The target is a homeodomain phBC6A51-type domain-containing protein from a Poribacteria bacterium, and the sequence shown may be just one domain of it.

Target sequence: MRRLNTKNILTACEMSFAGKTDTEIATTLETSVSNVSRWRKNPIWIEFEQELITAHKESLLEAHRLATLED

The binder is an antibody Fv with a heavy chain (HC) and a light chain (LC).

Starting design: VH: QVQLQESGPGLVKPSETLSVTCTVSGGGSIGDIYSWGWIRQPPGKGLEWIGSIFLSDATNYNPSLKSRVTISVDTSKNQFSLKLSSVTAADTAVYYCARSPDPKKKSILKILLSGFAHWGQGTLVTVSS VL: DIQMTQSPSTLSASVGDSVTITCRASQSIFSEIAWYQQKPGKAPKLLIYKASTLQSGVPSRFSGSGSGTEFTLTISSLQPDDFATYYCQQKSIHLSTFGQGTKLEIK

The predicted pose of the binder on its target:
């Protein structure tokens, strides 16, 4: 059984969030597309993806608030 | 409550490998959801981040040092270690280990982005013939 | 690569003054700024994290602000204990970078 690779799972999740396909992720991380698909089901991926989505939404809302306070 | 203590060789010869170990007591396991870092400071100079490890296997390294750096964990001893290969006099520094703040909630992103709240006292490593 | 520019390098002030130290950081949607105080012979002490959150036990005269690429540490009503070197740090998912430091000296 393959050892958990937390670094690769977090990196792959970040790349997916940025719009990379599983093929692009697999190529960059020198792994198979089936491995990337398996990582998407890992609890670490699922939790981290939700955190990235939430943090991104908060960032967009803050940028809008600052723009309305301009000048 | 958490205490970190560096132990290292004091003196290392040029071209050899510098090795420093951080022993963690009083607050949590190395495998817990924290970011653990190595930072160094040459005498009279500023702080330089060397690298960090998260969940015992997710390492990130300063790009300027990456080819020479390894961070590893010994969970049985609750320790994490730094190895820096091919040292020169420029690697003479105080070496600090550190840990991220206690999380209010389990959050991977927040821990990865937090600063270092708990520090060891530092250990001087001198590179000299 | 993240580049940090911290200014000024040295700041002279008197007890009771208010001072501001500035850190310019790379734009990133997943990064945060921390501020540290360091006294000679001692490990750094975390003051502020996530740009503006005060670490437990740090006096309220320390405050942080900023967003995007410009961040500040403000110390109001300087006390003798505040004369030290200050560092900012930008921490991203993959990288961390310290600023060059600001030595705050008594005038």
């Amino acid at each position: 059984m393959r050892r958990l690779n937390t670094k690769n799972i977090l990196t792959a999740c970040e790349m997916s969030f940025a719009g990379k396909t599983d093929t692009e992720i697999a190529t960059t991380l020198e792994t198979s597309v089936s491995n990337v698909s398996r990582w998407r089901k890992n609890p670490i991926w699922i939790e981290f993806e939700q955190e990235l989505i939430t943090a991104h939404k908060e960032s967009l809302l803050e940028a809008h608030r600052l723009a309305t306070l301009e000048d | 409550q958490v205490q970190l203590q560096e132990s290292g060789p004091g003196l290392v010869k040029p071209s050899e490998t510098l090795s420093v170990t951080c022993t963690v007591s009083g607050g949590g396991s190395i495998g817990d959801i924290y970011s653990w870092g190595w930072i160094r400071q040459p005498p009279g100079k500023g702080l330089e981040w060397i690298g960090s490890i998260f969940l015992s296997d997710a390492t990130n390294y300063n790009p300027s040092l990456k080819s020479r750096v390894t961070i590893s964990v010994d969970t049985s001893k609750n320790q994490f270690s730094l190895k820096l290969s091919s040292v020169t006099a420029a690697d003479t520094a105080v070496y600090y280990c550190a840990r991220s703040p206690d999380p209010k909630k389990k959050s991977i992103l927040k821990i990865l982005l937090s600063g270092f709240a708990h520090w060891g006292q530092g250990t001087l490593v001198t590179v000299s013939s | 690569d993240i580049q940090m520019t911290q200014s000024p390098s040295t700041l002279s002030a008197s007890v009771g003054d208010s001072v501001t130290i500035t850190c310019r950081a790379s734009q990133s949607i997943f990064s945060e700024i921390a501020w540290y105080q360091q006294k000679p012979g001692k490990a750094p002490k975390l003051l502020i994290y996530k740009a503006s959150t005060l670490q437990s036990g740090v006096p309220s005269r320390f405050s942080g602000s900023g967003s995007g690429t410009e961040f500040t540490l403000t110390i109001s009503s300087l006390q003798p204990d505040d004369f030290a070197t200050y560092y900012c740090q930008q921490k991203s998912i993959h990288l961390s970078t310290f600023g060059q430091g600001t030595k705050l000296e008594i005038k």

The site is mostly helical, spanning target residues T6 to F17 and I44 to H56, with a loop at R3 to N5. Numbering is sequential along each chain, and binder residues are marked HC or LC. All structures and binding effects here are computed predictions, not measurements. Each round tests one swap against the template, the best design so far.

HC L112, in CDR-H3, rests against target F48, so what does HC L112T do? Computed binding goes down sharply. Threonine makes no lasting contact, and HC I108 loses touch with target E47. The shorter, more polar side chain probably cannot cover the aromatic ring.

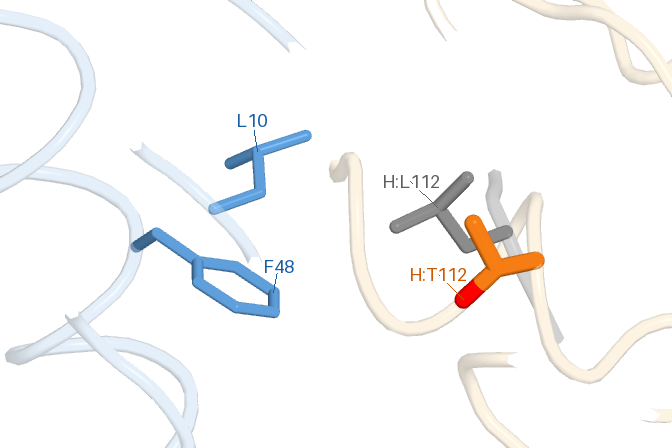
HC L112T is shown near target L10 and F48, with the old side chain gray, the new one orange and target residues blue. The close-ups each come from a single predicted structure, whose polar contacts are dashed; the text goes by what most predictions agree on, which may be fewer bonds.

HC I108, in the same loop, lies against target E47 and F48, and its backbone hydrogen-bonds to target E51. How does HC I108N fare? It comes out far behind in the prediction. The model cannot place this variant reliably, so its contacts are unknown, but a small polar amide likely suits the F48 surface poorly.

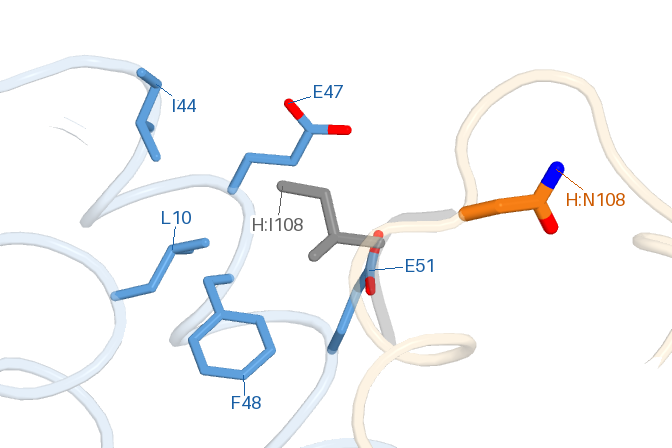
HC I108N is shown with target L10, I44, E47, F48 and E51.

What follows from LC F30I, in CDR-L1, where the phenylalanine touches target F17, L52 and A55? The swap is predicted to destabilize the complex. Isoleucine keeps only A55, which suggests that hydrophobicity is not enough without the ring's reach.

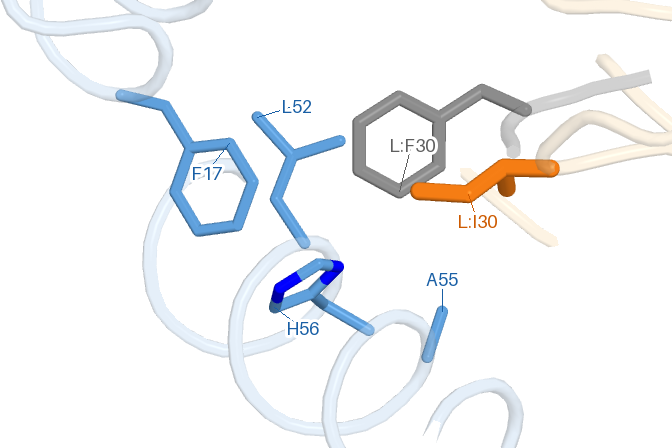
LC F30I appears beside target F17, L52, A55 and H56.

What if HC I108, with its contacts to target E47, F48 and E51, changes by HC I108Y? Computed binding stays about level. Tyrosine keeps all three and adds target I44. A large ring can apparently supply the nonpolar surface that asparagine lacks, though the extra contact brings no gain.

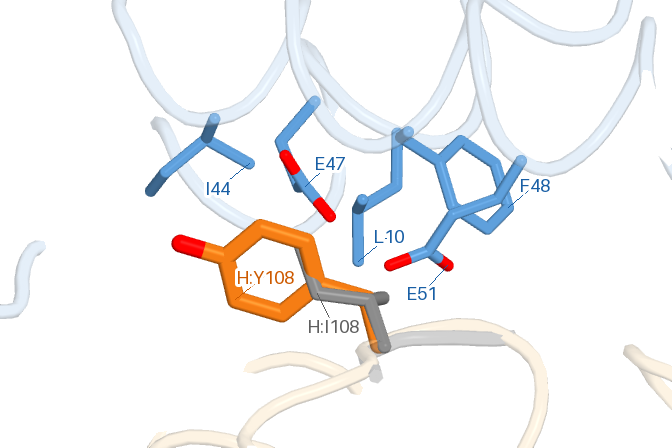
HC I108Y is drawn among target L10, I44, E47, F48 and E51.

LC I93, in CDR-L3, also leans on target F48. What is the effect of LC I93F? It is predicted to be harmful. The ring keeps F48 and adds target E14, while LC F30 gains target H56. These contacts do not explain the setback, although crowding by the ring is possible.

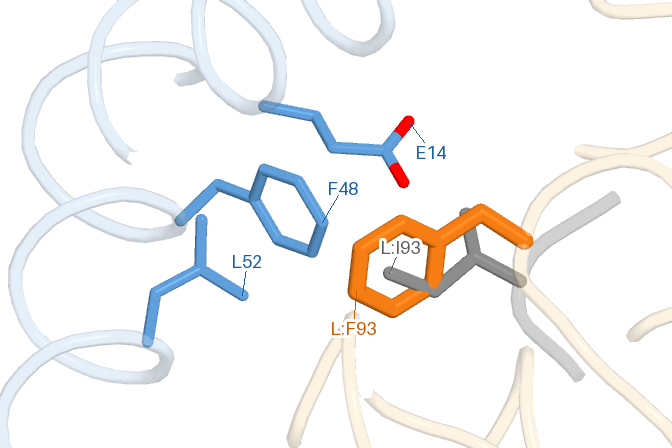
LC I93F is shown with target E14, F48 and L52.

How does LC I29M compare, given that this CDR-L1 isoleucine sits against target H56? Computed binding goes up, and the variant becomes the template. Methionine keeps H56 and also reaches target F17, probably because its longer, flexible chain can extend toward both rings.

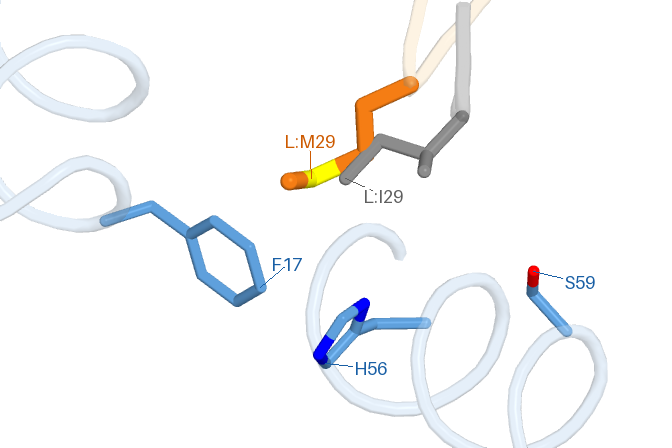
LC I29M appears with target F17, H56 and S59.

HC P101, in CDR-H3, has no persistent contact with the target. What comes of HC P101G? The swap is predicted to be harmless, but offers no advantage and is not kept. Glycine makes no contact either, and proline's stiffness seems dispensable here.

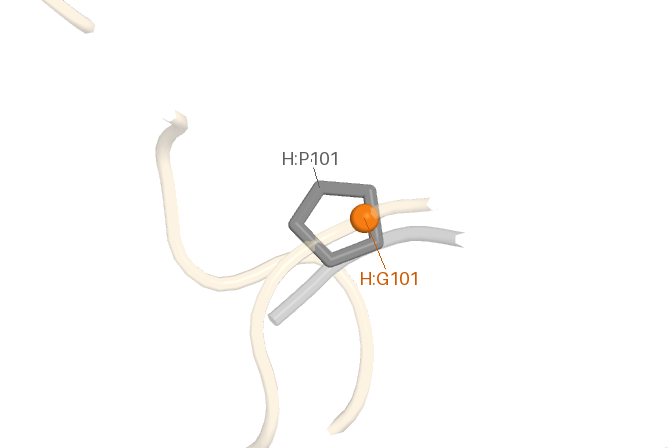
HC P101G is shown with no target residue near enough to draw.

In CDR-H2, HC A58 nestles against target T6 and K7, so where does HC A58Q leave the design? It comes out roughly even in the prediction. Glutamine keeps both contacts and adds hydrogen bonds to the target backbone at R3 and K7. However, HC D57 loses a hydrogen bond to target T6 and LC I93 leaves target F48, so gains and losses may cancel.

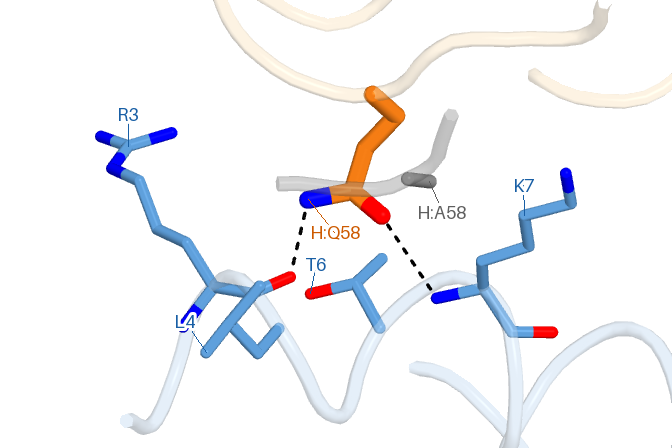
HC A58Q is drawn with target R3, L4, T6 and K7.

Nearby, HC N60 only grazes target K7 in the current model. What does HC N60D change? Computed binding hardly moves, and the template stands. Aspartate forms a salt bridge with K7, but the cost of drawing both charges away from water may offset their attraction.

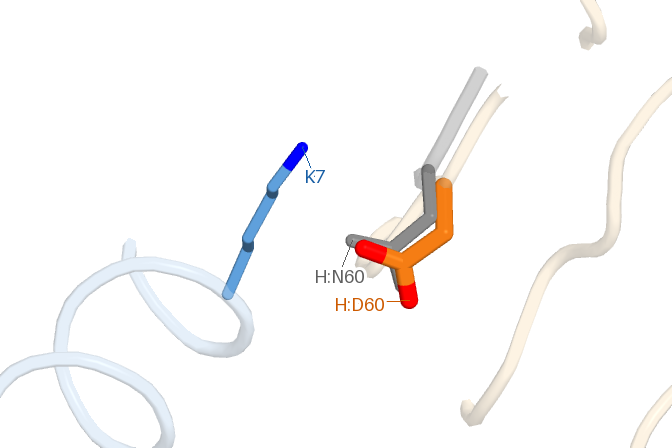
HC N60D is shown beside target K7.

HC D57, also in CDR-H2, hydrogen-bonds to the target backbone at N5 and T6, and both presses against and hydrogen-bonds to the T6 side chain. What happens with HC D57N? It is predicted to destabilize the complex severely. Asparagine keeps the side-chain bond to T6, but the packing disappears and a bond to the target L4 backbone replaces the original backbone bonds. Aspartate's charged pair of acceptor oxygens probably suits the backbone NH groups at this helix start better than a neutral amide does.

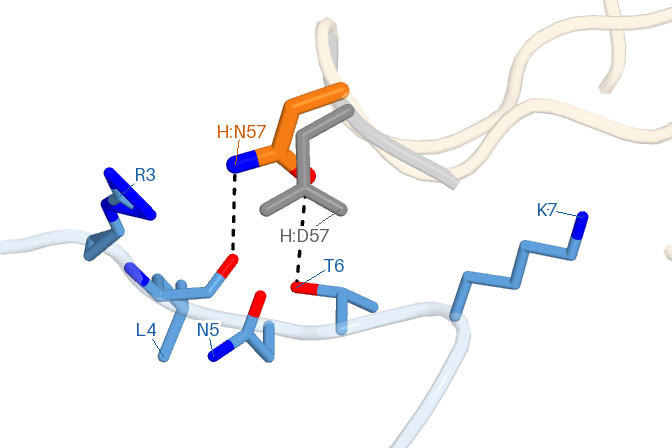
HC D57N appears with target R3, L4, N5, T6 and K7.

Returning to LC F30, which lies across target F17, L52 and A55, how does LC F30V perform? Computed binding goes down steeply. Valine holds none of these contacts. From phenylalanine to isoleucine to valine, the predicted penalty grows as the side chain shrinks, suggesting that size matters here.

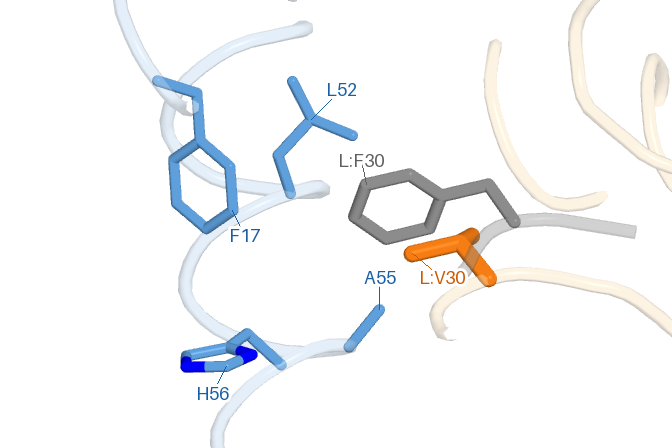
LC F30V is shown with target F17, L52, A55 and H56.

What about LC S92D, at a CDR-L3 serine with no regular target contact? The prediction is essentially unchanged, and the swap is set aside. Aspartate finds no target partner either, so its charge probably has little to act on.

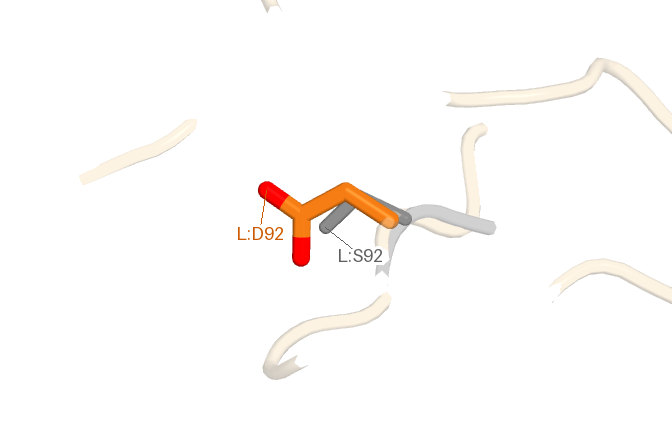
LC S92D is shown without target residues, as none lies close enough.

HC I33, in CDR-H1, likewise makes no lasting contact with the target. What does HC I33R bring? It comes out ahead in the prediction and joins LC I29M in the template. Arginine forms a salt bridge with target E47, and HC I108 now touches target I44. The long, positive side chain likely helps by reaching an acid that isoleucine could not pair with.

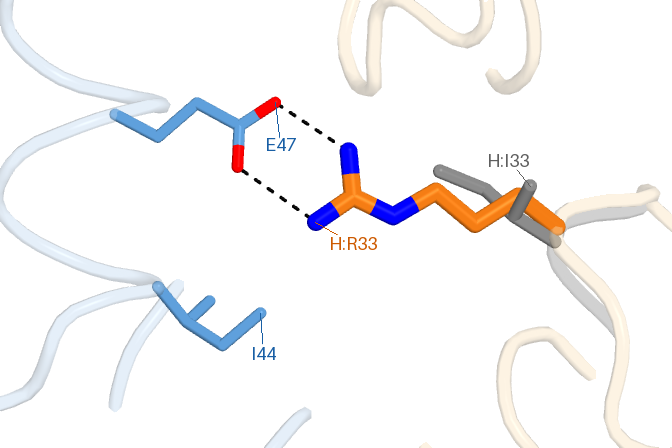
HC I33R is drawn with target I44 and E47.

HC F54, in CDR-H2, rests on target L10. What is the result of HC F54K? It is predicted to be very harmful. Lysine makes no stable contact, HC D57 stops packing against target T6, and HC N60 loses a hydrogen bond to target K7, which now lies near the like charge of HC K66. A positive charge beside nonpolar L10 may unsettle the whole loop.

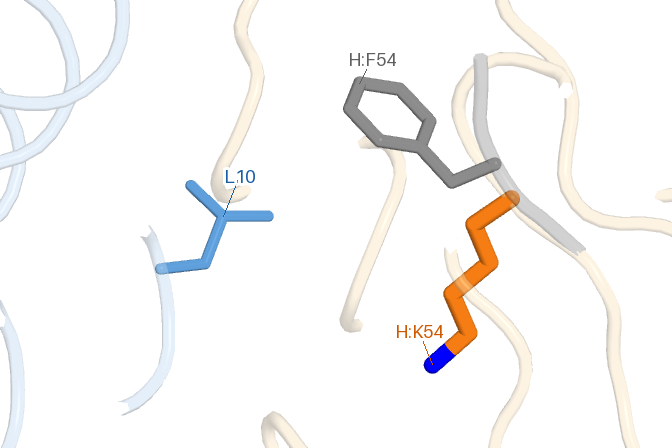
HC F54K appears beside target L10.

In CDR-H3, HC L109 fits against target F48, E51 and L52, with a backbone hydrogen bond to E51. How does HC L109A turn out? It falls far behind in the prediction. Only the backbone bond survives, and hydrogen bonds also vanish between HC S107 and target E51 and between HC N60 and target K7. A methyl group is probably too small to fill the space that leucine occupies.

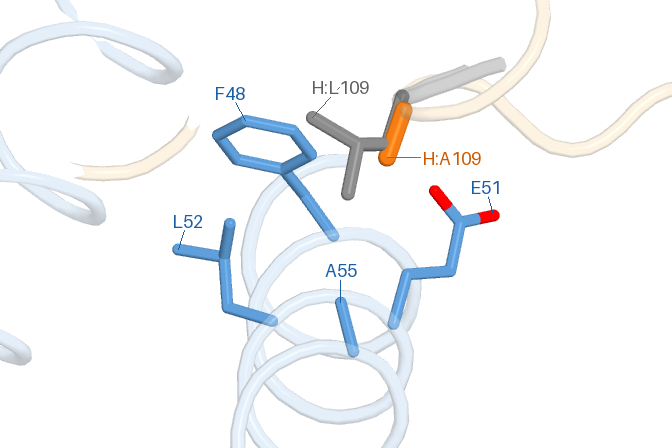
HC L109A is shown with target F48, E51, L52 and A55.

In this template, HC N60 hydrogen-bonds to target K7, so what does HC N60G do? The swap is predicted to be harmless, with no gain, and is not adopted. Glycine loses the contact. Since asparagine, aspartate and glycine all fare alike, this side chain's link to K7 appears to contribute little.

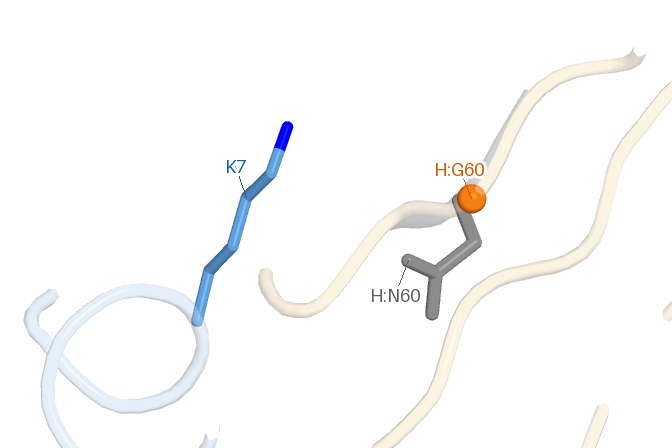
HC N60G is drawn near target K7.

What happens when HC F54, lying against target L10, undergoes HC F54L? Computed binding holds about steady, and the template is retained. Leucine only brushes L10, while LC F30 gains target H56 and HC I108 loses target E47. Close contact with L10 therefore seems optional, and lysine's penalty more likely stems from its charge than from the missing ring.

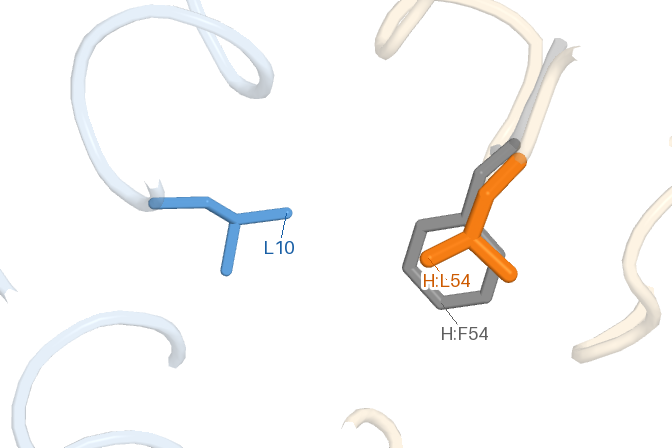
HC F54L is shown next to target L10.

The best design overall carries LC I29M + HC I33R and comes out far ahead of the start in the prediction. Its confidently modelled interface retains the salt bridge to target E47. LC M29 touches only target H56 in this model, so its contact with target F17 is less certain.

Final design: VH: QVQLQESGPGLVKPSETLSVTCTVSGGGSIGDRYSWGWIRQPPGKGLEWIGSIFLSDATNYNPSLKSRVTISVDTSKNQFSLKLSSVTAADTAVYYCARSPDPKKKSILKILLSGFAHWGQGTLVTVSS VL: DIQMTQSPSTLSASVGDSVTITCRASQSMFSEIAWYQQKPGKAPKLLIYKASTLQSGVPSRFSGSGSGTEFTLTISSLQPDDFATYYCQQKSIHLSTFGQGTKLEIK

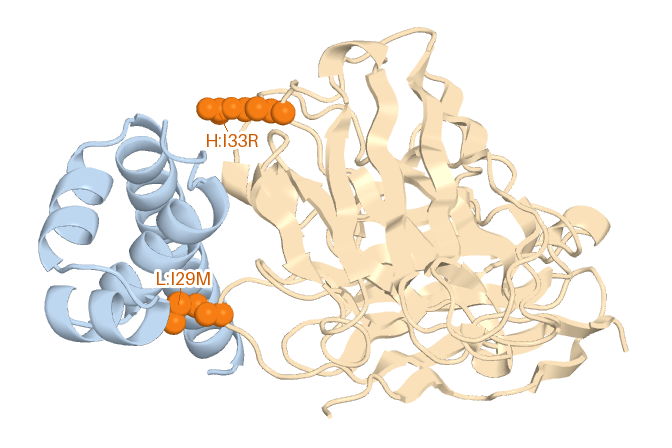
The whole final complex is shown with the target pale blue, the binder pale orange and the side chains that differ from the start as orange spheres.

For this target, the predictions favor generous nonpolar cover over its F17, F48 and L52 surface: leucine at HC 109 and HC 112, isoleucine or tyrosine at HC 108, phenylalanine at LC 30 and flexible methionine at LC 29. Among polar contacts, they favor aspartate at HC 57 for the helix start at target T6, and arginine at HC 33 for target E47. HC 54, facing target L10, accepts either phenylalanine or leucine, while HC 58, HC 60, HC 101 and LC 92 tolerate the swaps tried without benefit.

The predictions argue against smaller or small polar side chains on the nonpolar surface, a neutral amide at HC 57, lysine at HC 54 and phenylalanine in place of isoleucine at LC 93. Extra contacts alone, even a salt bridge to target K7, do not assure better computed binding.